Biochemist: The target is 2-oxo-4-hydroxy-4-carboxy-5-ureidoimidazoline decarboxylase from Actinomycetota, possibly just one domain of it: MRELPRELSADELAPLFSGRTRLVDELAARDNPLVIAEEVALALPEEDRFAALAAHPRIGERSPEQHGGDTDVLAELARLNEEYERRFGFAFVVFVDGRPREKLLPVLRERLGRTRDQELETGLRELCRIARSRWTRTT

The starting antibody Fv, numbered sequentially along each chain, is: VH: DVHLQESGPGLVKPSQSLSLTCYVTGYPINFRFISTWIRQFPGNKLEWMGYIIGPGLINYNPSLKNRISITRDTSKNQFFLKLNSVTAEDTASYYCAASFVKNGYPKHYWGQGTTLTVSS VL: QIVLTQSPAIMSASPGEKVTLTCSASSTVRSSYLYWYQQKPGSSPKLWIYSSSYLASGVPARFSGSGSGTSYSLTISSLEAEDGASYFCHQNTDHSKTFGGGTKLEIK

Predicted structure:
């Protein structure tokens, strides 16, 4: 696993955050971008915080952190993810940490019960954890 | 291919409301889509008017906040501008614009603009 | 509300010249929130430079952007005839977004 770098270009950051968003451009201007990522993300204007989450693929879509699961679990995740997006207006973002998809169902159900402000913050923190994991696991 | 097209009346009388529609094709207006209105006055000055994003989160230019309404209808793939109590100073070209990330890249689209004249 | 000032309003230059357009902000603007737009007569503005220094898709390499804080510039290293247009800086900080008054670049 690679150590967190002192500098990353916007081109190197973009795949870690699933797109070239303002979060990526702001981080590229900073030292230790993956260390400070949450601080920078939470300080963005609201529209840019939404955009950072909007770039992330839905759970069950192609992603290096997501691994198989049966079709009933995938269907329920898709249904709950649609409900999440409808309720909050941004994607459900979770650092899977190697968990199978069926263990994410109770996480998604519990987070559906939170406030929109809580989920905006949680989603951004999870996005940053995913980005660090993507970096440290790249060989 | 994403396309935005403004539509409106061309001429509005003072004290009335102007209403514009932005027709969007090639991409759905969803939570990823930032729907924006900008206007350009005679003499080329540009003014950002406001946007709607996410679950219906709205942000308006403070100079317009008491007169402006931005709404959308995702089932028709359209978004709208209403500006109340217009005066001749609201004569401008009005643009709708879109921002979103597609396939990992930021995309920015503007309509061609429509001129709206406020005249008695 | 952050006021962006672009001077002069009209600038003339010949093909092959280096041209620098300036944008001055009334208060600090983060470089990642500073944009440049190009607008040709009869057309809508096009995003030209984003995050103060990154070229939008299809923008020729002769264009560059730089600056920080309250002072930003757009530079054309060797002017070409098709570069004649109005150029606007734009900032997107917090709850408001503002444009500069623009500089019209005329080709001699």
């Amino acid at each position: 696993m690679r150590e967190l770098p002192r500098e990353l270009s916007a081109d190197e950051l973009a795949p870690l955050f699933s797109g070239r968003t303002r979060l990526v451009d702001e981080l590229a201007a900073r030292d230790n971008p993956l260390v400070i990522a949450e601080e920078v993300a939470l300080a963005l204007p609201e529209e840019d915080r939404f955009a950072a989450l909007a770039a992330h693929p839905r759970i069950g879509e192609r992603s290096p952190e997501q691994h198989g699961g049966d079709t009933d679990v995938l269907a329920e995740l898709a249904r709950l993810n649609e409900e999440y997006e409808r309720r909050f207006g941004f994607a459900f973002v979770v650092f899977v940490d190697g968990r199978p998809r069926e263990k994410l169902l109770p996480v998604l159900r519990e987070r559906l019960g939170r406030t929109r402000d809580q989920e905006l913050e949680t989603g951004l923190r999870e996005l940053c954890r995913i980005a660090r994991s993507r970096w440290t696991r790249t060989t | 291919d994403v396309h935005l097209q403004e539509s409106g009346p061309g001429l509005v009388k003072p004290s009335q409301s102007l209403s514009l529609t932005c027709y969007v094709t090639g991409y759905p207006i969803n939570f990823r889509f930032i729907s924006t209105w900008i206007r350009q006055f005679p003499g080329n000055k540009l003014e950002w008017m406001g946007y709607i994003i996410g679950p219906g989160l709205i942000n308006y230019n403070p100079s317009l906040k008491n007169r402006i309404s931005i709404t959308r209808d995702t089932s028709k793939n359209q978004f709208f501008l209403k500006l109340n109590s217009v005066t001749a100073e609201d004569t401008a070209s009005y643009y709708c614009a879109a921002s979103f990330v597609k396939n990992g890249y930021p995309k920015h689209y503007w309509g061609q603009g429509t001129t709206l004249t406020v005249s008695s | 509300q952050i006021v962006l000032t672009q001077s002069p309003a009209i600038m003339s230059a010949s093909p092959g010249e280096k041209v620098t357009l300036t944008c001055s902000a009334s208060s600090t603007v983060r470089s990642s929130y500073l944009y440049w737009y190009q607008q040709k007569p009869g057309s809508s503005p096009k995003l030209w430079i984003y995050s103060s220094s990154y070229l939008a898709s299809g923008v020729p390499a002769r264009f560059s952007g730089s600056g920080s804080g309250t002072s930003y510039s757009l530079t054309i290293s060797s002017l070409e005839a098709e570069d004649g247009a109005s150029y606007f800086c734009h900032q997107n900080t917090d709850h408001s977004k503002t444009f500069g008054g623009g500089t019209k670049l005329e080709i001699k």

How does it sit?

Structural biologist: Every structure and binding effect here is predicted, not measured. Heavy F31, I53, P55 and L57 cover a largely nonpolar target patch around F50, A54 and G89, while heavy Y51 hydrogen-bonds to target E47. Heavy CDR3 meets target R20, and the light chain lies against target R22, D25, E26 and P45.

Biochemist: The first trial is light Y33->K. The tyrosine rests against target R22 and P45. Briefly, what happens to binding?

Structural biologist: The edit is predicted to impair it greatly. No reliable pose emerges, but plausibly lysine gives up a flat packing surface and brings positive charge beside target R22.

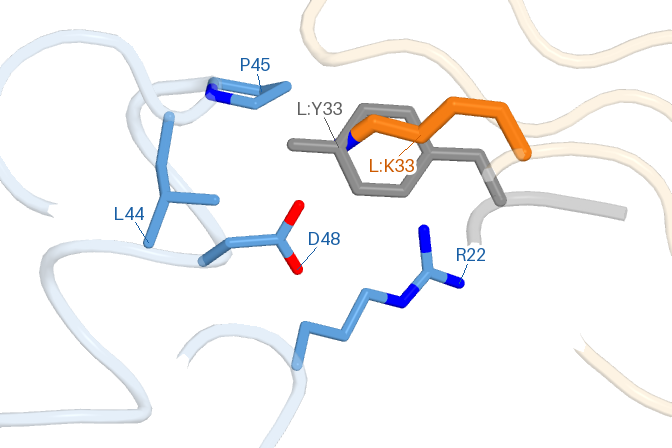
Light Y33->K is overlaid on the earlier pose near target R22, P45 and D48, with the old side chain gray, the new one orange and target residues blue. Dashes in these pictures mark polar contacts in a single prediction; a bond that most other predictions lack is treated as absent in the text.

Biochemist: Should I prioritize light S32->N with light Y35->F? The serine touches target D25 and hydrogen-bonds to E26; the tyrosine touches and hydrogen-bonds to target R22.

Structural biologist: No, predicted binding falls. The pose is uncertain. Phenylalanine cannot make the tyrosine's hydrogen bond, and asparagine may fit poorly, but either edit could be responsible.

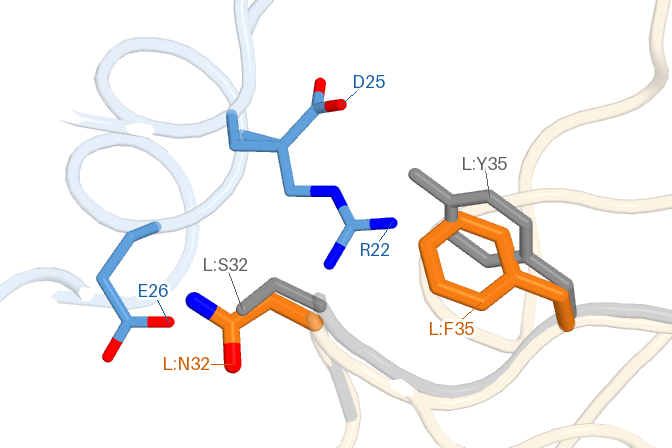
Light S32->N and Y35->F are overlaid on the earlier pose near target R22, D25 and E26.

Biochemist: Heavy R32 touches target A54 and hydrogen-bonds to its backbone, while heavy G54 grazes target F50 and G89. Is heavy R32->T with G54->R stronger than the best design so far?

Structural biologist: No, it is predicted to be weaker, with no dependable pose. Threonine may be too short to reach that backbone, or arginine too bulky for the glycine's place.

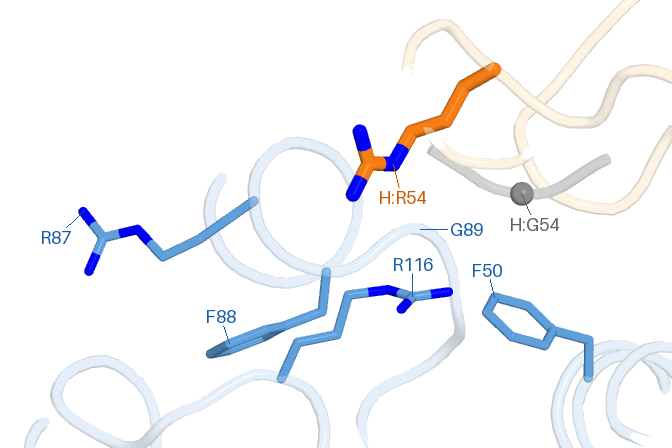
Heavy G54->R is overlaid on the earlier pose near target F50, G89 and R116.

Biochemist: Heavy I34 has no steady contact with the target. How does I34->K change affinity?

Structural biologist: The prediction is that it rises. Lysine forms a salt bridge with target E47, although light S32 stops packing against target D25. A long, positive side chain apparently reaches an acid that isoleucine left unused. This becomes the best design so far.

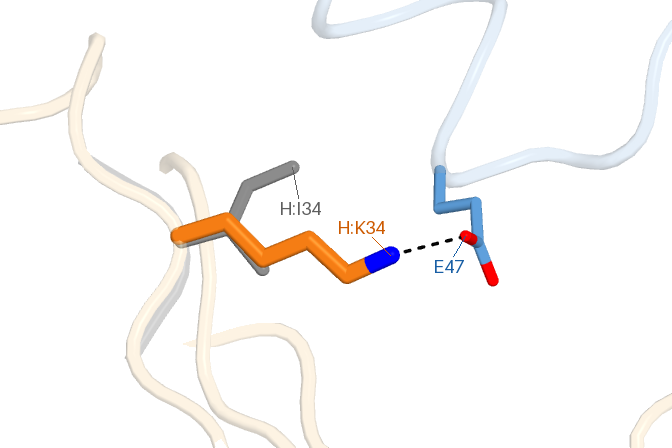
Heavy I34->K is shown with target E47.

Biochemist: Is light Y33->F a gain, a loss or neutral? The tyrosine still lies against target R22 and P45.

Structural biologist: About neutral for predicted binding. Phenylalanine keeps both contacts, suggesting that the ring matters more than the hydroxyl in this design. The tyrosine stays.

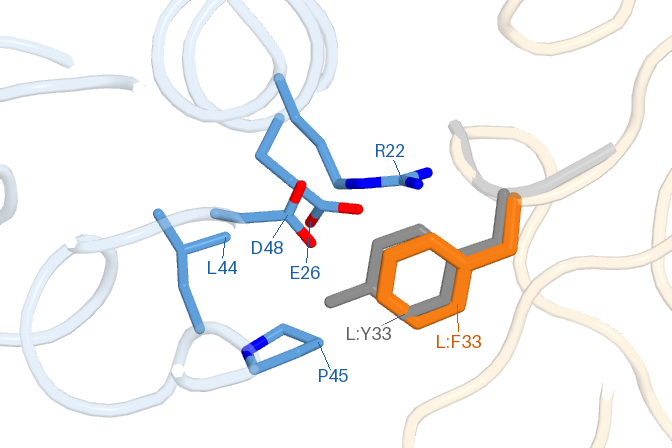
Light Y33->F is shown with target R22, P45 and D48.

Biochemist: Heavy I53 now only brushes target E47, and heavy P55 contacts target F50, G89 and R116. What do I53->F and P55->V together do to binding?

Structural biologist: They improve it greatly in the prediction. Phenylalanine settles against target F50 and A51, and valine against F88 and G89. Heavy K34 and L57 also gain packing with target E47. The pair probably fills the nonpolar patch better, though I cannot divide the credit. Both carry forward.

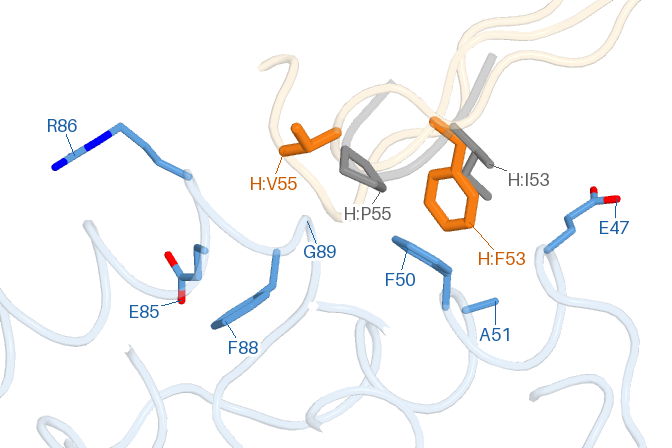
Heavy I53->F and P55->V are shown with target F50, A51, F88 and G89.

Biochemist: Should I prioritize heavy G54->A with light D94->S and H95->G? The glycine skims target F50 and G89, the aspartate touches target P45, and the histidine has no lasting contact.

Structural biologist: No, expected binding falls. Alanine packs against target F50 and G89, serine keeps P45, and the new glycine makes no steady contact. Those contacts do not explain the loss.

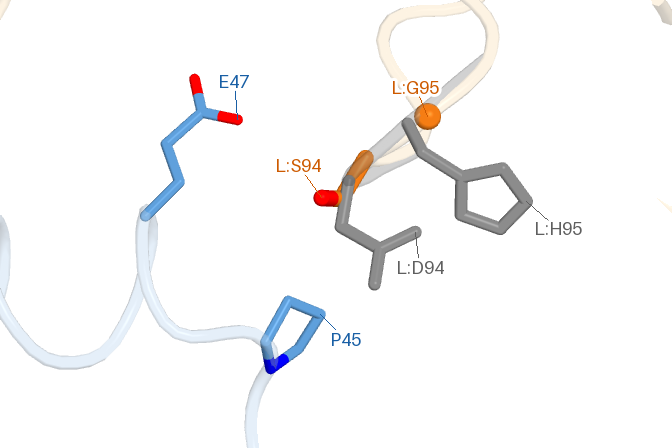
Light D94->S and H95->G are shown with target P45 and E47.

Biochemist: Take heavy G54->A, at that same glycine beside target F50 and G89, with heavy H108->E, where the histidine has no steady contact. Is that stronger than the best design so far?

Structural biologist: No, weaker by prediction. Alanine meets target F50 and G89, and glutamate finds no partner. Heavy V55 loses target F88 and G89, and heavy L57 loses E47, so the added methyl may displace its own loop.

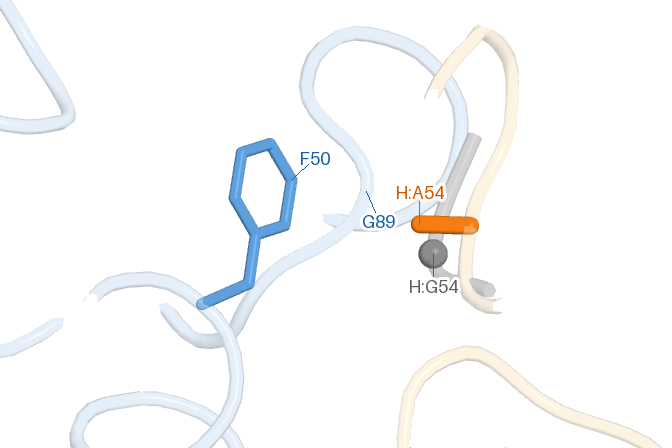
Heavy G54->A is shown with target F50 and G89.

Biochemist: How does affinity change with heavy G54->A, heavy K102->L and light D94->S? The glycine grazes target F50 and G89, the lysine has no regular partner, and the aspartate touches target P45.

Structural biologist: It is expected to drop. Alanine again packs against target F50 and G89, leucine stays unengaged, and serine retains P45. The contacts reveal no cause.

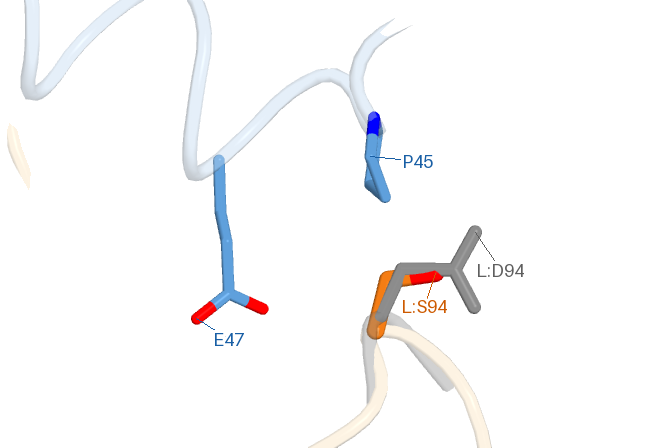
Light D94->S is shown with target P45 and E47.

Biochemist: In the best design so far, light Y33 lies against target R22 and hydrogen-bonds to D48. How would you label Y33->D?

Structural biologist: A large predicted loss. Aspartate makes a salt bridge with target R22, but the packing and the bond to D48 disappear, and light R30 ends up near the like-charged target R22. Since phenylalanine was tolerated and neither charge is, the position seems to need a ring.

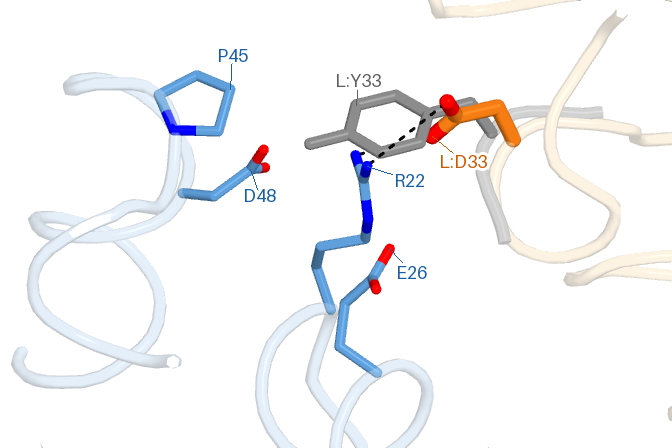
Light Y33->D is shown with target R22, P45 and D48.

Biochemist: What about heavy H108->E alone, replacing that histidine with no steady contact?

Structural biologist: It has essentially no predicted effect and is not kept. Glutamate remains unengaged, while heavy Y105 picks up target R20 and heavy L57 loses E47. That points to heavy G54->A, alone or in combination, as the trouble when the two were paired.

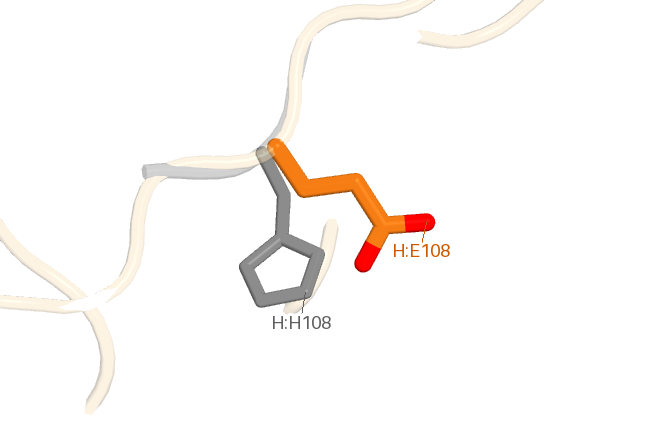
Heavy H108->E is shown with no target residue close enough to draw.

Biochemist: Should I prioritize heavy F31->Y with light D94->S? The phenylalanine nestles among target A54, E85, G89, F90 and A91; the aspartate touches target P45.

Structural biologist: No, modelled binding falls. Tyrosine hydrogen-bonds to target E85 but loses A91, and heavy F53 loses target F50. Serine keeps P45. The hydroxyl may shift a snug ring, but light D94->S has appeared only in weaker variants, so it is also suspect.

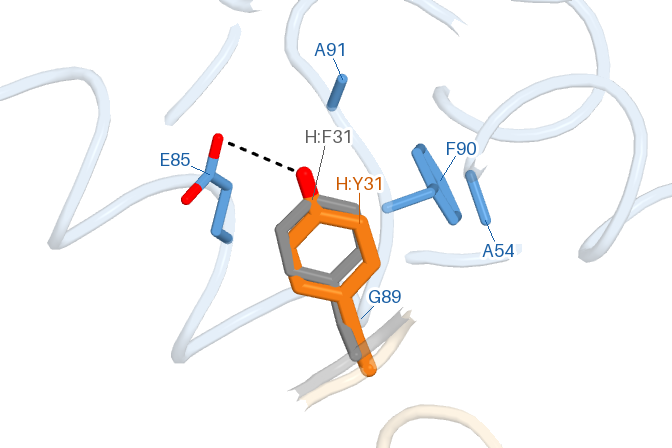
Heavy F31->Y is shown with target A54, E85, G89, F90 and A91.

Biochemist: Heavy F53 sits against target F50 and A51. Is F53->R stronger than the best design so far?

Structural biologist: No, it is predicted to be far weaker. Arginine makes only glancing contact with target F50, A51 and A54. Heavy R32 loses its packing with target A54, and heavy V55 with F88 and G89. A flexible, charged side chain seems a poor support for the loop on this nonpolar surface.

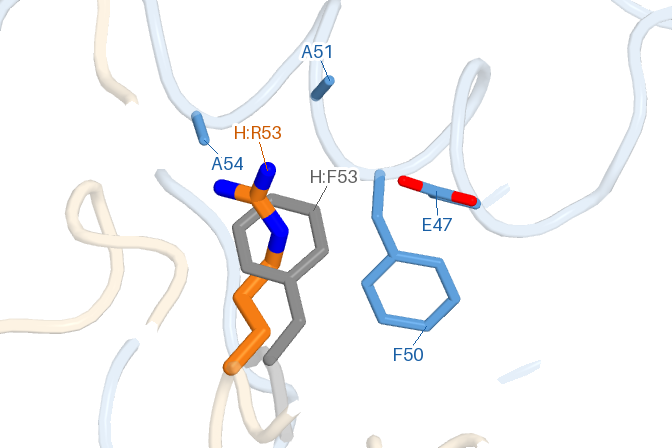
Heavy F53->R is shown with target E47, F50, A51 and A54.

Biochemist: Heavy Y51 touches and hydrogen-bonds to target E47. Light Y33 contacts target R22 and D48, and light Y35 now just brushes R22. How do heavy Y51->F, light Y33->N and light Y35->F together change affinity?

Structural biologist: They are predicted to lower it. Heavy F51 touches target E47 without the hydrogen bond, and heavy K34 loses its packing there. Light N33 hydrogen-bonds to target R22 but gives up the ring's packing and the bond to D48. Light F35 still brushes R22. The lost hydroxyl at heavy 51 and the lost ring at light 33 are both plausible causes.

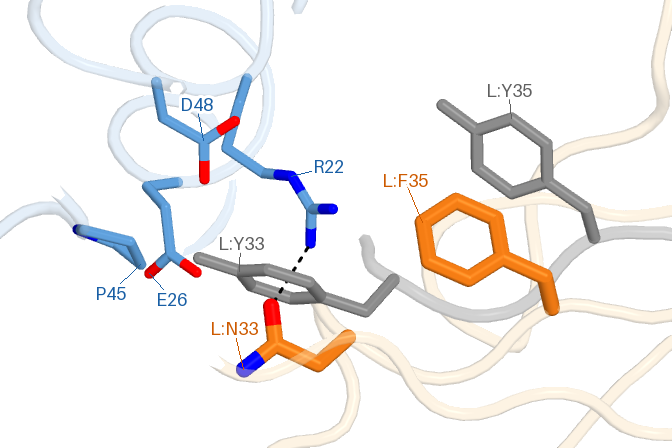
Light Y33->N and Y35->F are shown with target R22, P45 and D48.

Biochemist: Gain, loss or neutral for heavy F33->L, G54->A and G56->D? Heavy F33 and G56 have no steady contacts, and G54 skims target F50 and G89.

Structural biologist: A predicted gain, and all three carry forward. Aspartate forms a salt bridge with target R116, alanine packs against F50 and G89, and leucine stays out of contact. Some packing goes: heavy R32 with target A54, V55 with F88, and L57 with E47. The salt bridge is a likely contributor, since alanine's earlier combinations fared worse, but no variant isolates it.

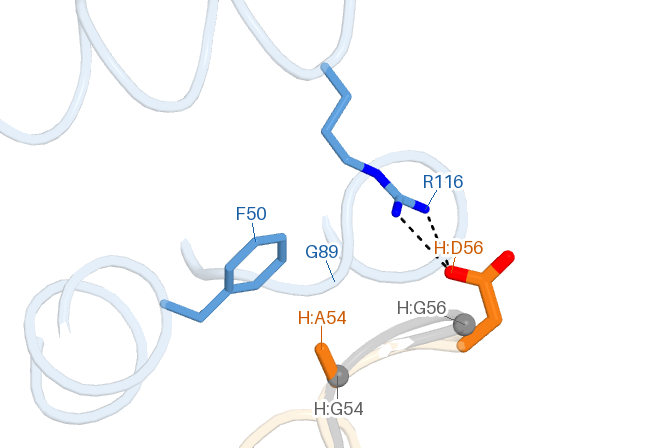
Heavy G54->A and G56->D are shown with target F50, G89 and R116.

Biochemist: What do heavy F53->P, light R30->L and light S32->N do to binding? The phenylalanine lies against target F50 and A51, the arginine salt-bridges to target E26, and the serine hydrogen-bonds to target E26 and R22.

Structural biologist: They severely impair predicted binding, and no trustworthy pose results. Removing the ring and the salt bridge probably weakens both chains' hold, though the individual effects are unknown.

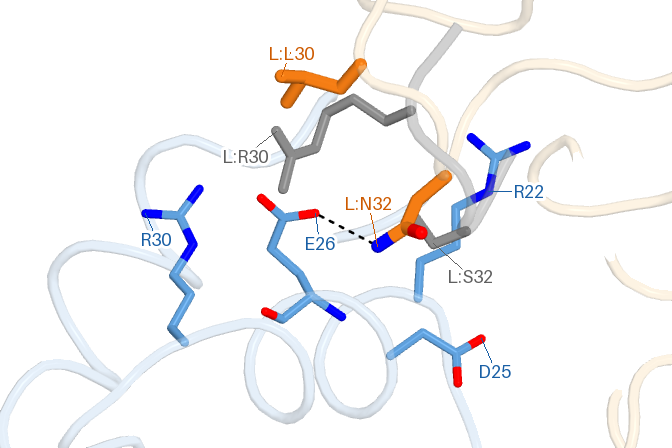
Light R30->L and S32->N are overlaid on the earlier pose near target R22, D25, E26 and R30.

Biochemist: Which design is best overall?

Structural biologist: The one carrying heavy F33->L, I34->K, I53->F, G54->A, P55->V and G56->D, with the light chain unchanged. It has a confidently modelled interface and far better predicted binding than the start: VH: DVHLQESGPGLVKPSQSLSLTCYVTGYPINFRLKSTWIRQFPGNKLEWMGYIFAVDLINYNPSLKNRISITRDTSKNQFFLKLNSVTAEDTASYYCAASFVKNGYPKHYWGQGTTLTVSS VL: QIVLTQSPAIMSASPGEKVTLTCSASSTVRSSYLYWYQQKPGSSPKLWIYSSSYLASGVPARFSGSGSGTSYSLTISSLEAEDGASYFCHQNTDHSKTFGGGTKLEIK

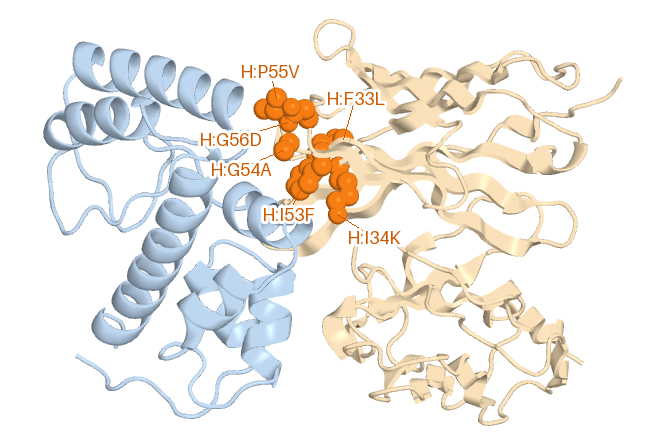
The final complex shows the target in pale blue, the binder in pale orange and the changed side chains as orange spheres.

Biochemist: So what does this target want from a binder?

Structural biologist: The predictions favor nonpolar packing flanked by matched charges. Over the target patch around F50 and G89, they favor phenylalanine at heavy 31 and 53, with valine at 55 and leucine at 57. Target E47 suits lysine at heavy 34 beside the hydroxyl of heavy Y51. Target R116 suits aspartate at heavy 56, with support only from a combined edit. Target R22 wants an aromatic ring at light 33. The best design also keeps heavy R32 on the target backbone, and light R30 and S32 on target E26.

They argue against a charge in place of the ring at light 33 or heavy 53, even where it makes a salt bridge, as aspartate does at light 33. Alanine at heavy 54 appears to depend on its neighbors, so it should not be counted as a gain by itself.